# Mutating a nanobody against dynein light chain

The nanobody covered a surface of eukaryotic dynein light chain formed by the N-terminal loop, the strand that follows it and a neighbouring acidic helix. All structures and outcomes here were computed, not measured, and real binding may differ.

Target sequence: MSKPVEHKVVIKSVDMADEMQTDCIDVITSAVEKFSVEKDMAASIKREFDKKYQPTWHCIVGKRFGSYVTHETRHFIYMYIDEYAVLLFKSG

Starting nanobody: QVQLQESGGGLVQPGGSLRLSCAASGSNLGISTFGWYRQPPGKQREWVATISSSGGTRYADSVKGRFAISRDNAKNTVYLQMNDLKPEDTAVYYCNALADGELSWGQGTQVTVSS

Backbone model:
């Protein structure tokens, strides 16, 4: 009877197939809904992507951070969900 | 910001069909991905189908072979053709759209499959 929670999602930078982008949004949304600590969100996201898209993924969740990373082609997304910035990429 | 409006829901008997529509409006729409999701009674919203700007489609296992997603880029509209409907397909159906990096959701349309 309750409506689903609506989150504000904005992709800031992406090098990723459309299908994978959709999976990112769904997985990241679930993590933010389930956990309250950024480290737990990042761990959950990283582990789900390692399972579905093979290791090795890295994930950072925070409200304010700089980053500079090298990633495998077509395996990078940087997005906001509500107050969180989420960096997710494959390298290694 | 893109606004989305679903239509086409209703009451249908098992084995029946419905066609859902979701019209996008707003300024200068470049929608890369449309998706359909559903929320069954008492359950979390679940993914149903996605269609990319190139026309590539993906479906949840539970609807493969029964549902077909399509889009009309000129009308900025996505469709979900639902065939061979089952009681477990009962849910509020939501569309979403990713445009210019921003995700937008519709308000939902009720589909009820009951004899």

Numbering is sequential along each chain, not by an antibody scheme. Initially, G101 and L103 in the binder's CDR3 loop formed backbone hydrogen bonds with target strand residues I11 and V9. CDR2 and framework Y37 met the helix, while other framework residues lay against the N-terminal loop. Each round mutated the best design so far, called the reference, which changed only where stated.

## Round 1: R58H

R58H was predicted to bind much more weakly. In CDR2, R58 had rested against target E19 and formed a salt bridge with D23, despite the target's like-charged K52 nearby. The variant could not be placed reliably, perhaps because the shorter, mostly neutral histidine could not keep that bridge.

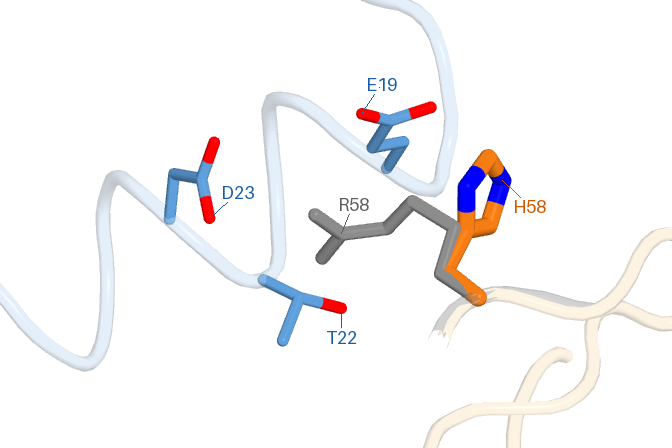
R58H overlaid on the earlier pose near target E19, T22 and D23, with the old side chain gray, the new one orange and target residues blue. Throughout, dashed lines are the polar contacts of just the one model drawn; a bond that most other predictions lack is treated as absent in the text.

## Round 2: S52E

S52E was expected to reduce affinity sharply. This CDR2 serine had contacted target D18, so glutamate probably introduced charge repulsion. No dependable binding mode emerged.

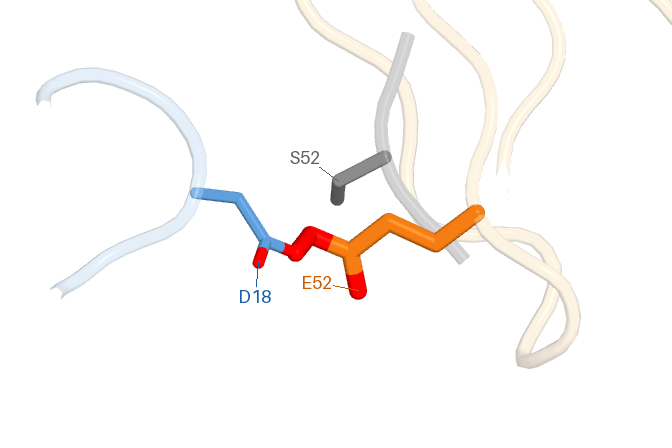
S52E beside target D18.

## Round 3: T33S

T33S was expected to hurt binding badly. In CDR1, T33 had only grazed target D18 and T22, yet removing its methyl group left the complex uncertain. Such light contacts did not explain so large an effect.

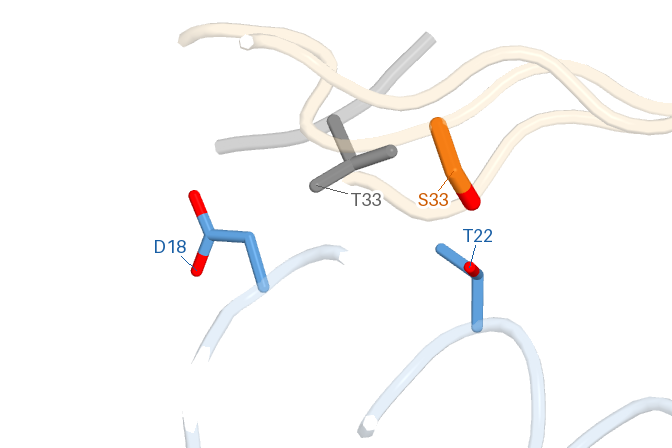
T33S with target D18 and T22.

## Round 4: R58K

Much weaker binding was predicted for R58K, whose placement was unreliable. Lysine kept the positive charge, suggesting that the contacts with target E19 and D23 also depended on arginine's reach or hydrogen-bonding geometry.

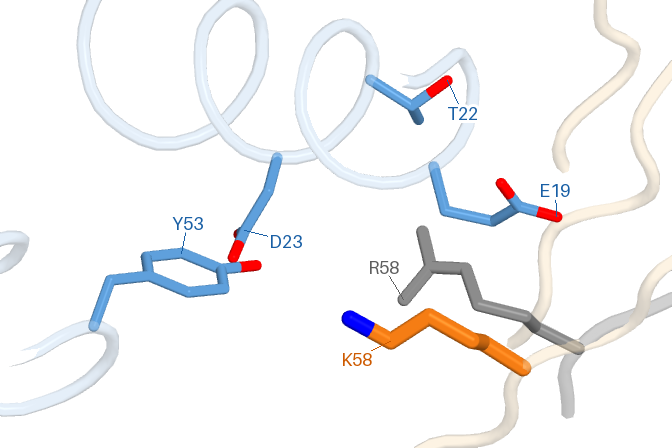
R58K near target E19, T22, D23 and Y53.

## Round 5: L98M

L98M left predicted affinity about the same and was not kept. In CDR3, leucine had packed against target I11 and I25, whereas methionine met target F35, D40 and A43 with the nanobody positioned differently. The tie therefore did not show that the two were interchangeable at the original site.

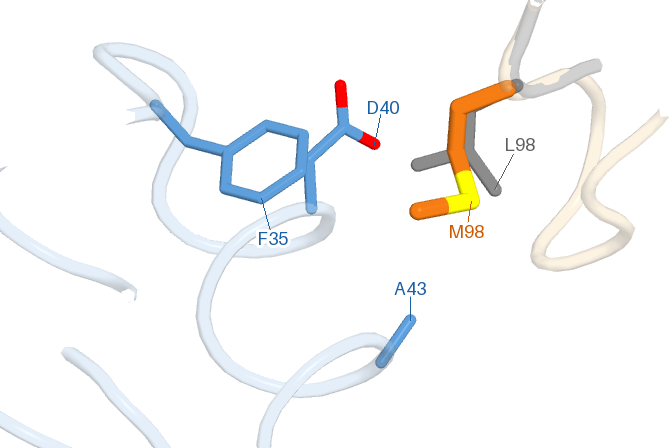
L98M near target F35, D40 and A43, with the old binder overlaid on the new pose.

## Round 6: S52D

S52D was expected to reduce affinity greatly. Serine's contact with target D18 gave way to an uncertain complex, as with glutamate, again suggesting repulsion between acidic side chains.

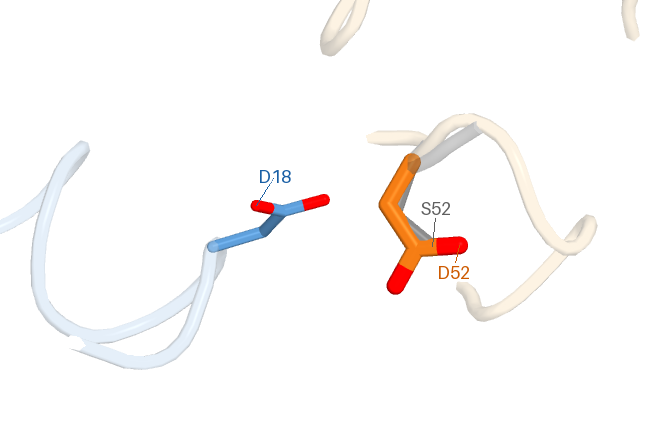
S52D overlaid on the earlier pose beside target D18.

## Round 7: T50F

The T50F variant was predicted to bind far more weakly. This CDR2 threonine had just brushed target T22. No convincing arrangement was found with phenylalanine, possibly because the ring lacked room.

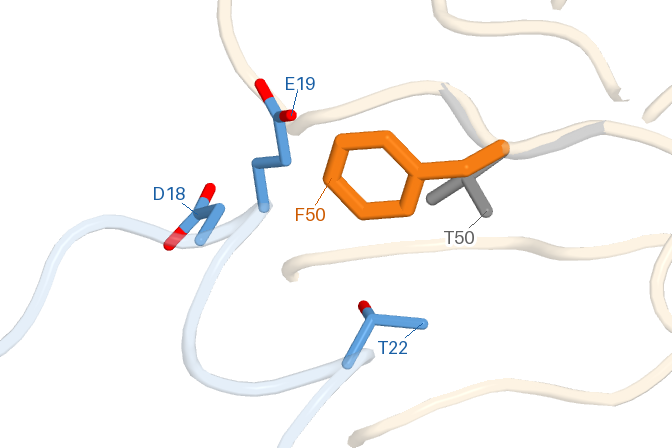
T50F overlaid on the earlier pose near target D18, E19 and T22.

## Round 8: L103Y

L103Y was expected to hurt binding. Leucine had both packed against target V9 and paired with its backbone. The variant's position was unresolved, and the larger, more polar tyrosine may have disturbed that pairing.

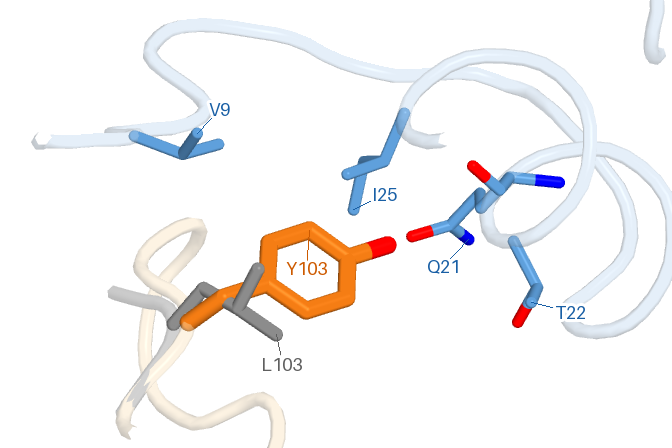
L103Y overlaid on the earlier pose near target V9, Q21, T22 and I25.

## Round 9: G101R

G101R was predicted to bind more tightly and became the reference. Arginine preserved glycine's backbone hydrogen bond with target I11, while adding packing against I11 and a hydrogen bond to the backbone of target K12. Its long side chain and polar tip plausibly extended CDR3's hold along the strand.

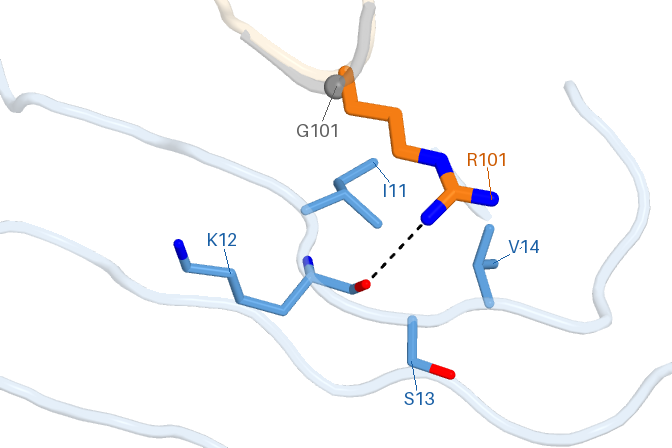
G101R alongside target I11, K12, S13 and V14.

## Round 10: T33W

T33W was expected to enhance affinity and joined G101R in the reference. Where threonine had scarcely reached the helix, tryptophan lay across target D18, Q21, T22 and I25 and hydrogen-bonded to Q21. Its broad indole ring probably filled underused space.

Elsewhere, binder S52 regained contact with target D18, and binder L98 lost target I25. Binder R58 switched its salt bridge from target D23 to E19 and no longer sat near target K52.

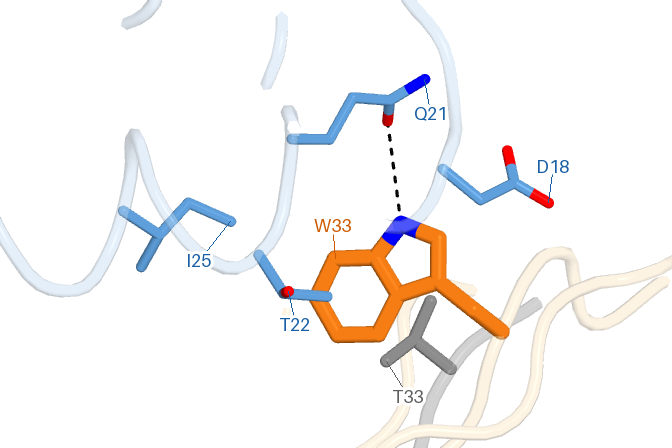
T33W with target D18, Q21, T22 and I25.

## Round 11: R101Y

Weaker binding was predicted for R101Y. Tyrosine retained both the backbone bond and the packing with target I11, so local contacts did not explain the decline. Changes at binder R58 may have contributed: it traded its salt bridge with target E19 for a hydrogen bond to that residue's backbone and again approached target K52.

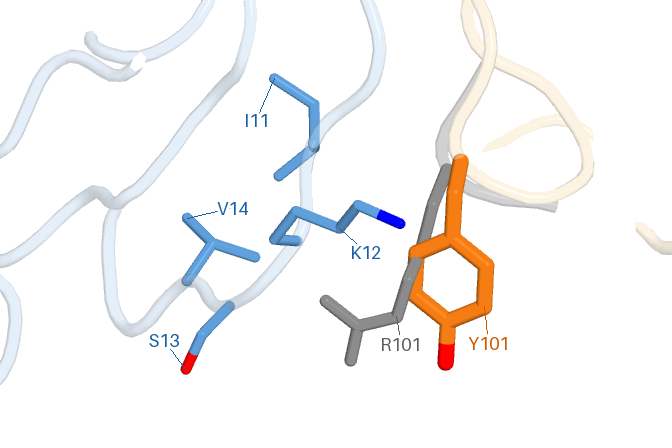
R101Y alongside target I11, K12, S13 and V14.

## Round 12: W33P

W33P was expected to reduce affinity. Proline only skimmed target D18 and T22, giving up tryptophan's broad packing and its bond to Q21, and binder S52 lost target D18. Binder R58 and L98 recovered their earlier contacts with target D23 and I25, apparently without compensating.

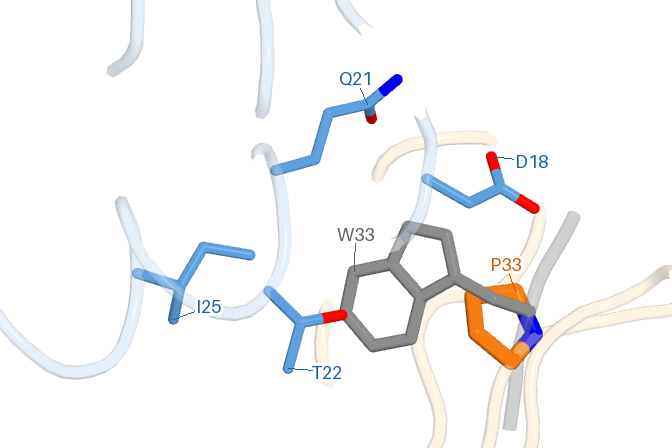
W33P with target D18, Q21, T22 and I25.

## Round 13: W33Y

With W33Y, the nanobody was predicted to bind much more weakly and had no reliable orientation. An aromatic ring alone seemed insufficient to reproduce tryptophan's fit on the helix and its bond to target Q21.

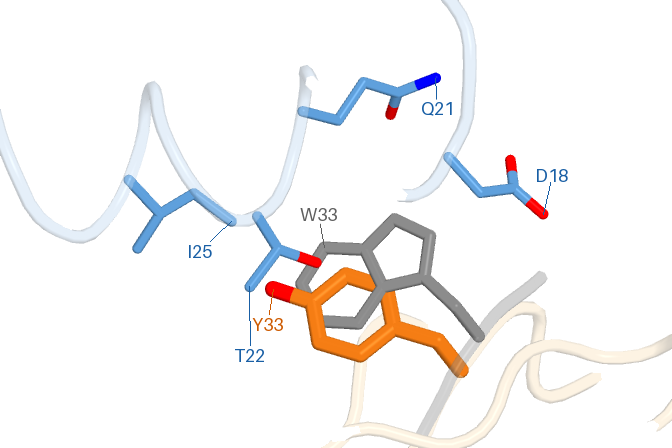
W33Y near target D18, Q21, T22 and I25.

## Round 14: R101T

R101T was expected to hurt binding severely. Arginine had paired with and packed against target I11, but no trustworthy contacts could be assigned to threonine. Branching next to the backbone may have interfered with the pairing.

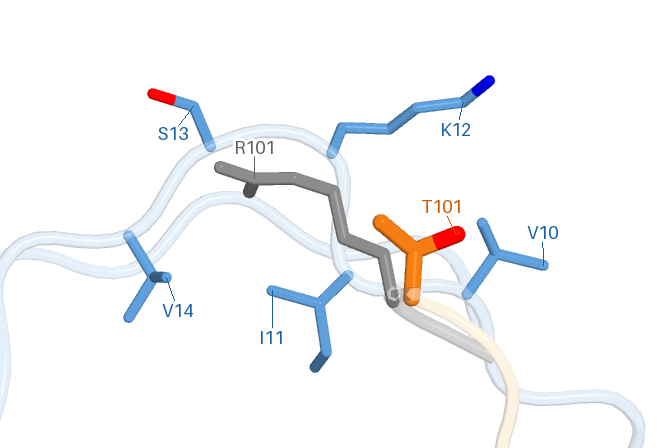
R101T alongside target V10 through V14.

## Round 15: R101I

A large reduction in affinity was expected from R101I, which also gave an uncertain complex. Isoleucine shares threonine's β-branching, whereas glycine, arginine and tyrosine lack it and had all paired with target I11. This pointed to shape, more than polarity, as the likely problem.

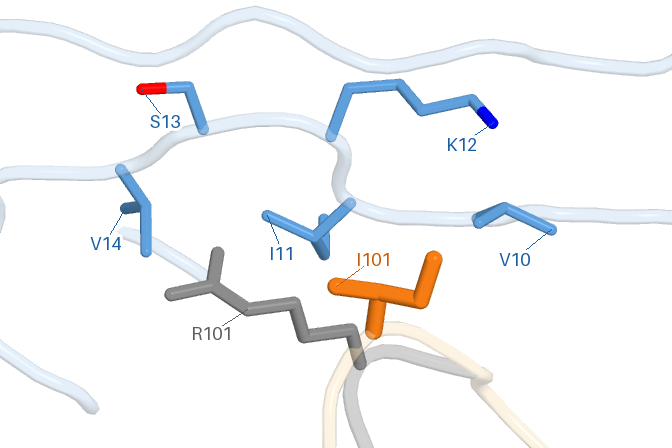
R101I overlaid on the earlier pose alongside target V10 through V14.

## Round 16: W33H

W33H was predicted to bind far more weakly and could not be positioned with confidence. Histidine can donate a hydrogen bond, as tryptophan had to target Q21, but its smaller ring probably could not cover the same stretch of helix.

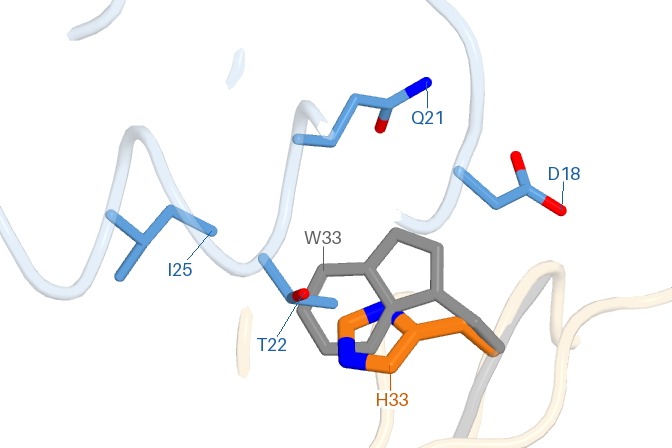
W33H overlaid on the earlier pose near target D18, Q21, T22 and I25.

## Round 17: W33A

W33A was expected to hurt binding. Of tryptophan's target partners, alanine kept only T22. Binder Y37 and S52 lost their packing against target D26 and D18, while binder R58 and L98 reverted as with proline. Reduced helix coverage was a likely cause, although it did not explain why alanine and proline fared less poorly than tyrosine and histidine.

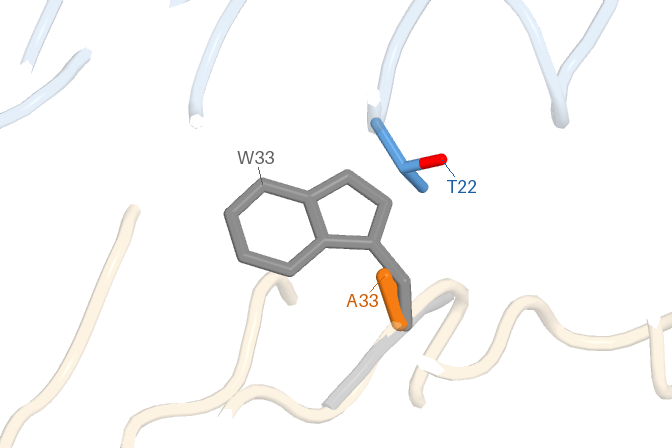
W33A beside target T22, with the old binder overlaid on the new pose.

## Round 18: R58H

This time R58H was predicted to bind more tightly, and it was carried forward. Histidine still lay against target E19, replacing arginine's salt bridge with a hydrogen bond. Unlike in round 1, the reference contained G101R+T33W and had already lost the bridge to target D23. Added support on the strand and helix may have made arginine dispensable, though the contacts did not reveal why histidine was preferred.

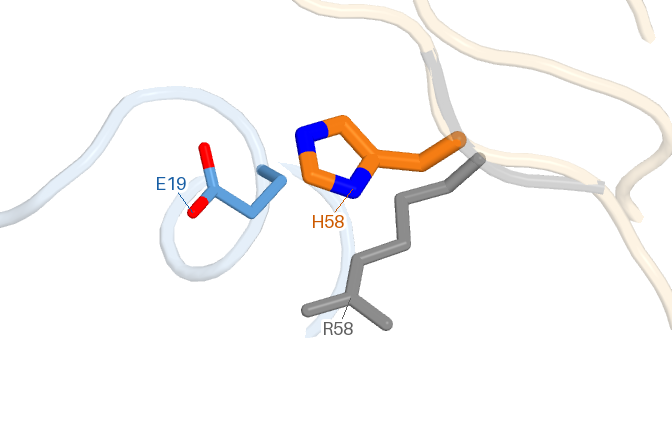
R58H beside target E19.

## Round 19: A99V

A99V was expected to help binding and was retained. Neither residue at this CDR3 position contacted the target consistently, but binder E102 regained its packing against target V10. Valine may therefore have acted indirectly, by shaping the loop.

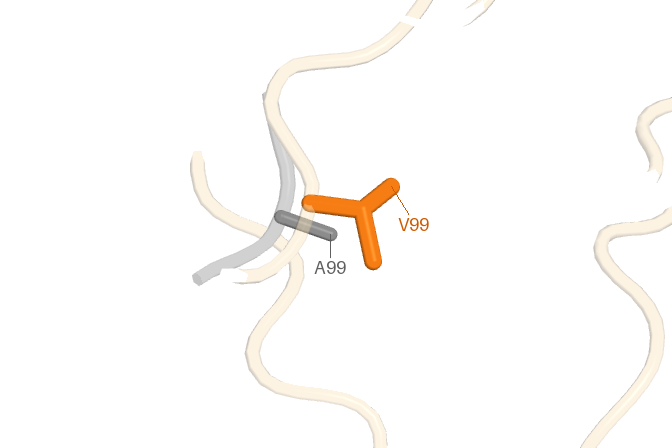
A99V, with no target residue close enough to be drawn.

## The final design and what the predictions favored

The best design was T33W+R58H+A99V+G101R, predicted to bind much more tightly than the starting nanobody through a confidently modelled interface.

Final sequence: QVQLQESGGGLVQPGGSLRLSCAASGSNLGISWFGWYRQPPGKQREWVATISSSGGTHYADSVKGRFAISRDNAKNTVYLQMNDLKPEDTAVYYCNALVDRELSWGQGTQVTVSS

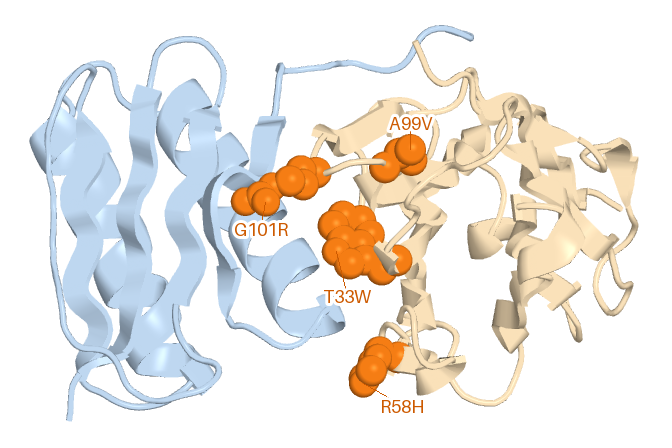
The final complex, with the target pale blue, the binder pale orange and the T33W+R58H+A99V+G101R side chains as orange spheres.

Along the target strand, the predictions favored backbone pairing of binder R101 and L103 with I11 and V9, with arginine also bonding to the backbone of target K12. Binder L98 and E102 added packing against target I11 and V10, and valine was preferred to alanine at binder position 99.

On the helix, they favored tryptophan at binder position 33, combining broad coverage with a hydrogen bond to target Q21. Uncharged polar residues met the acidic side chains: binder S52 and S53 at target D18, binder Y37 at D26, and binder H58 at E19. Histidine was favored there with W33 and R101 present, but not in the starting design. Framework aromatics Y94 and W105 covered target K3, P4 and E6.

In the binder, the predictions disfavored acidic residues at 52, β-branched residues or tyrosine at 101, phenylalanine at 50, tyrosine at 103, and every smaller replacement tried for W33.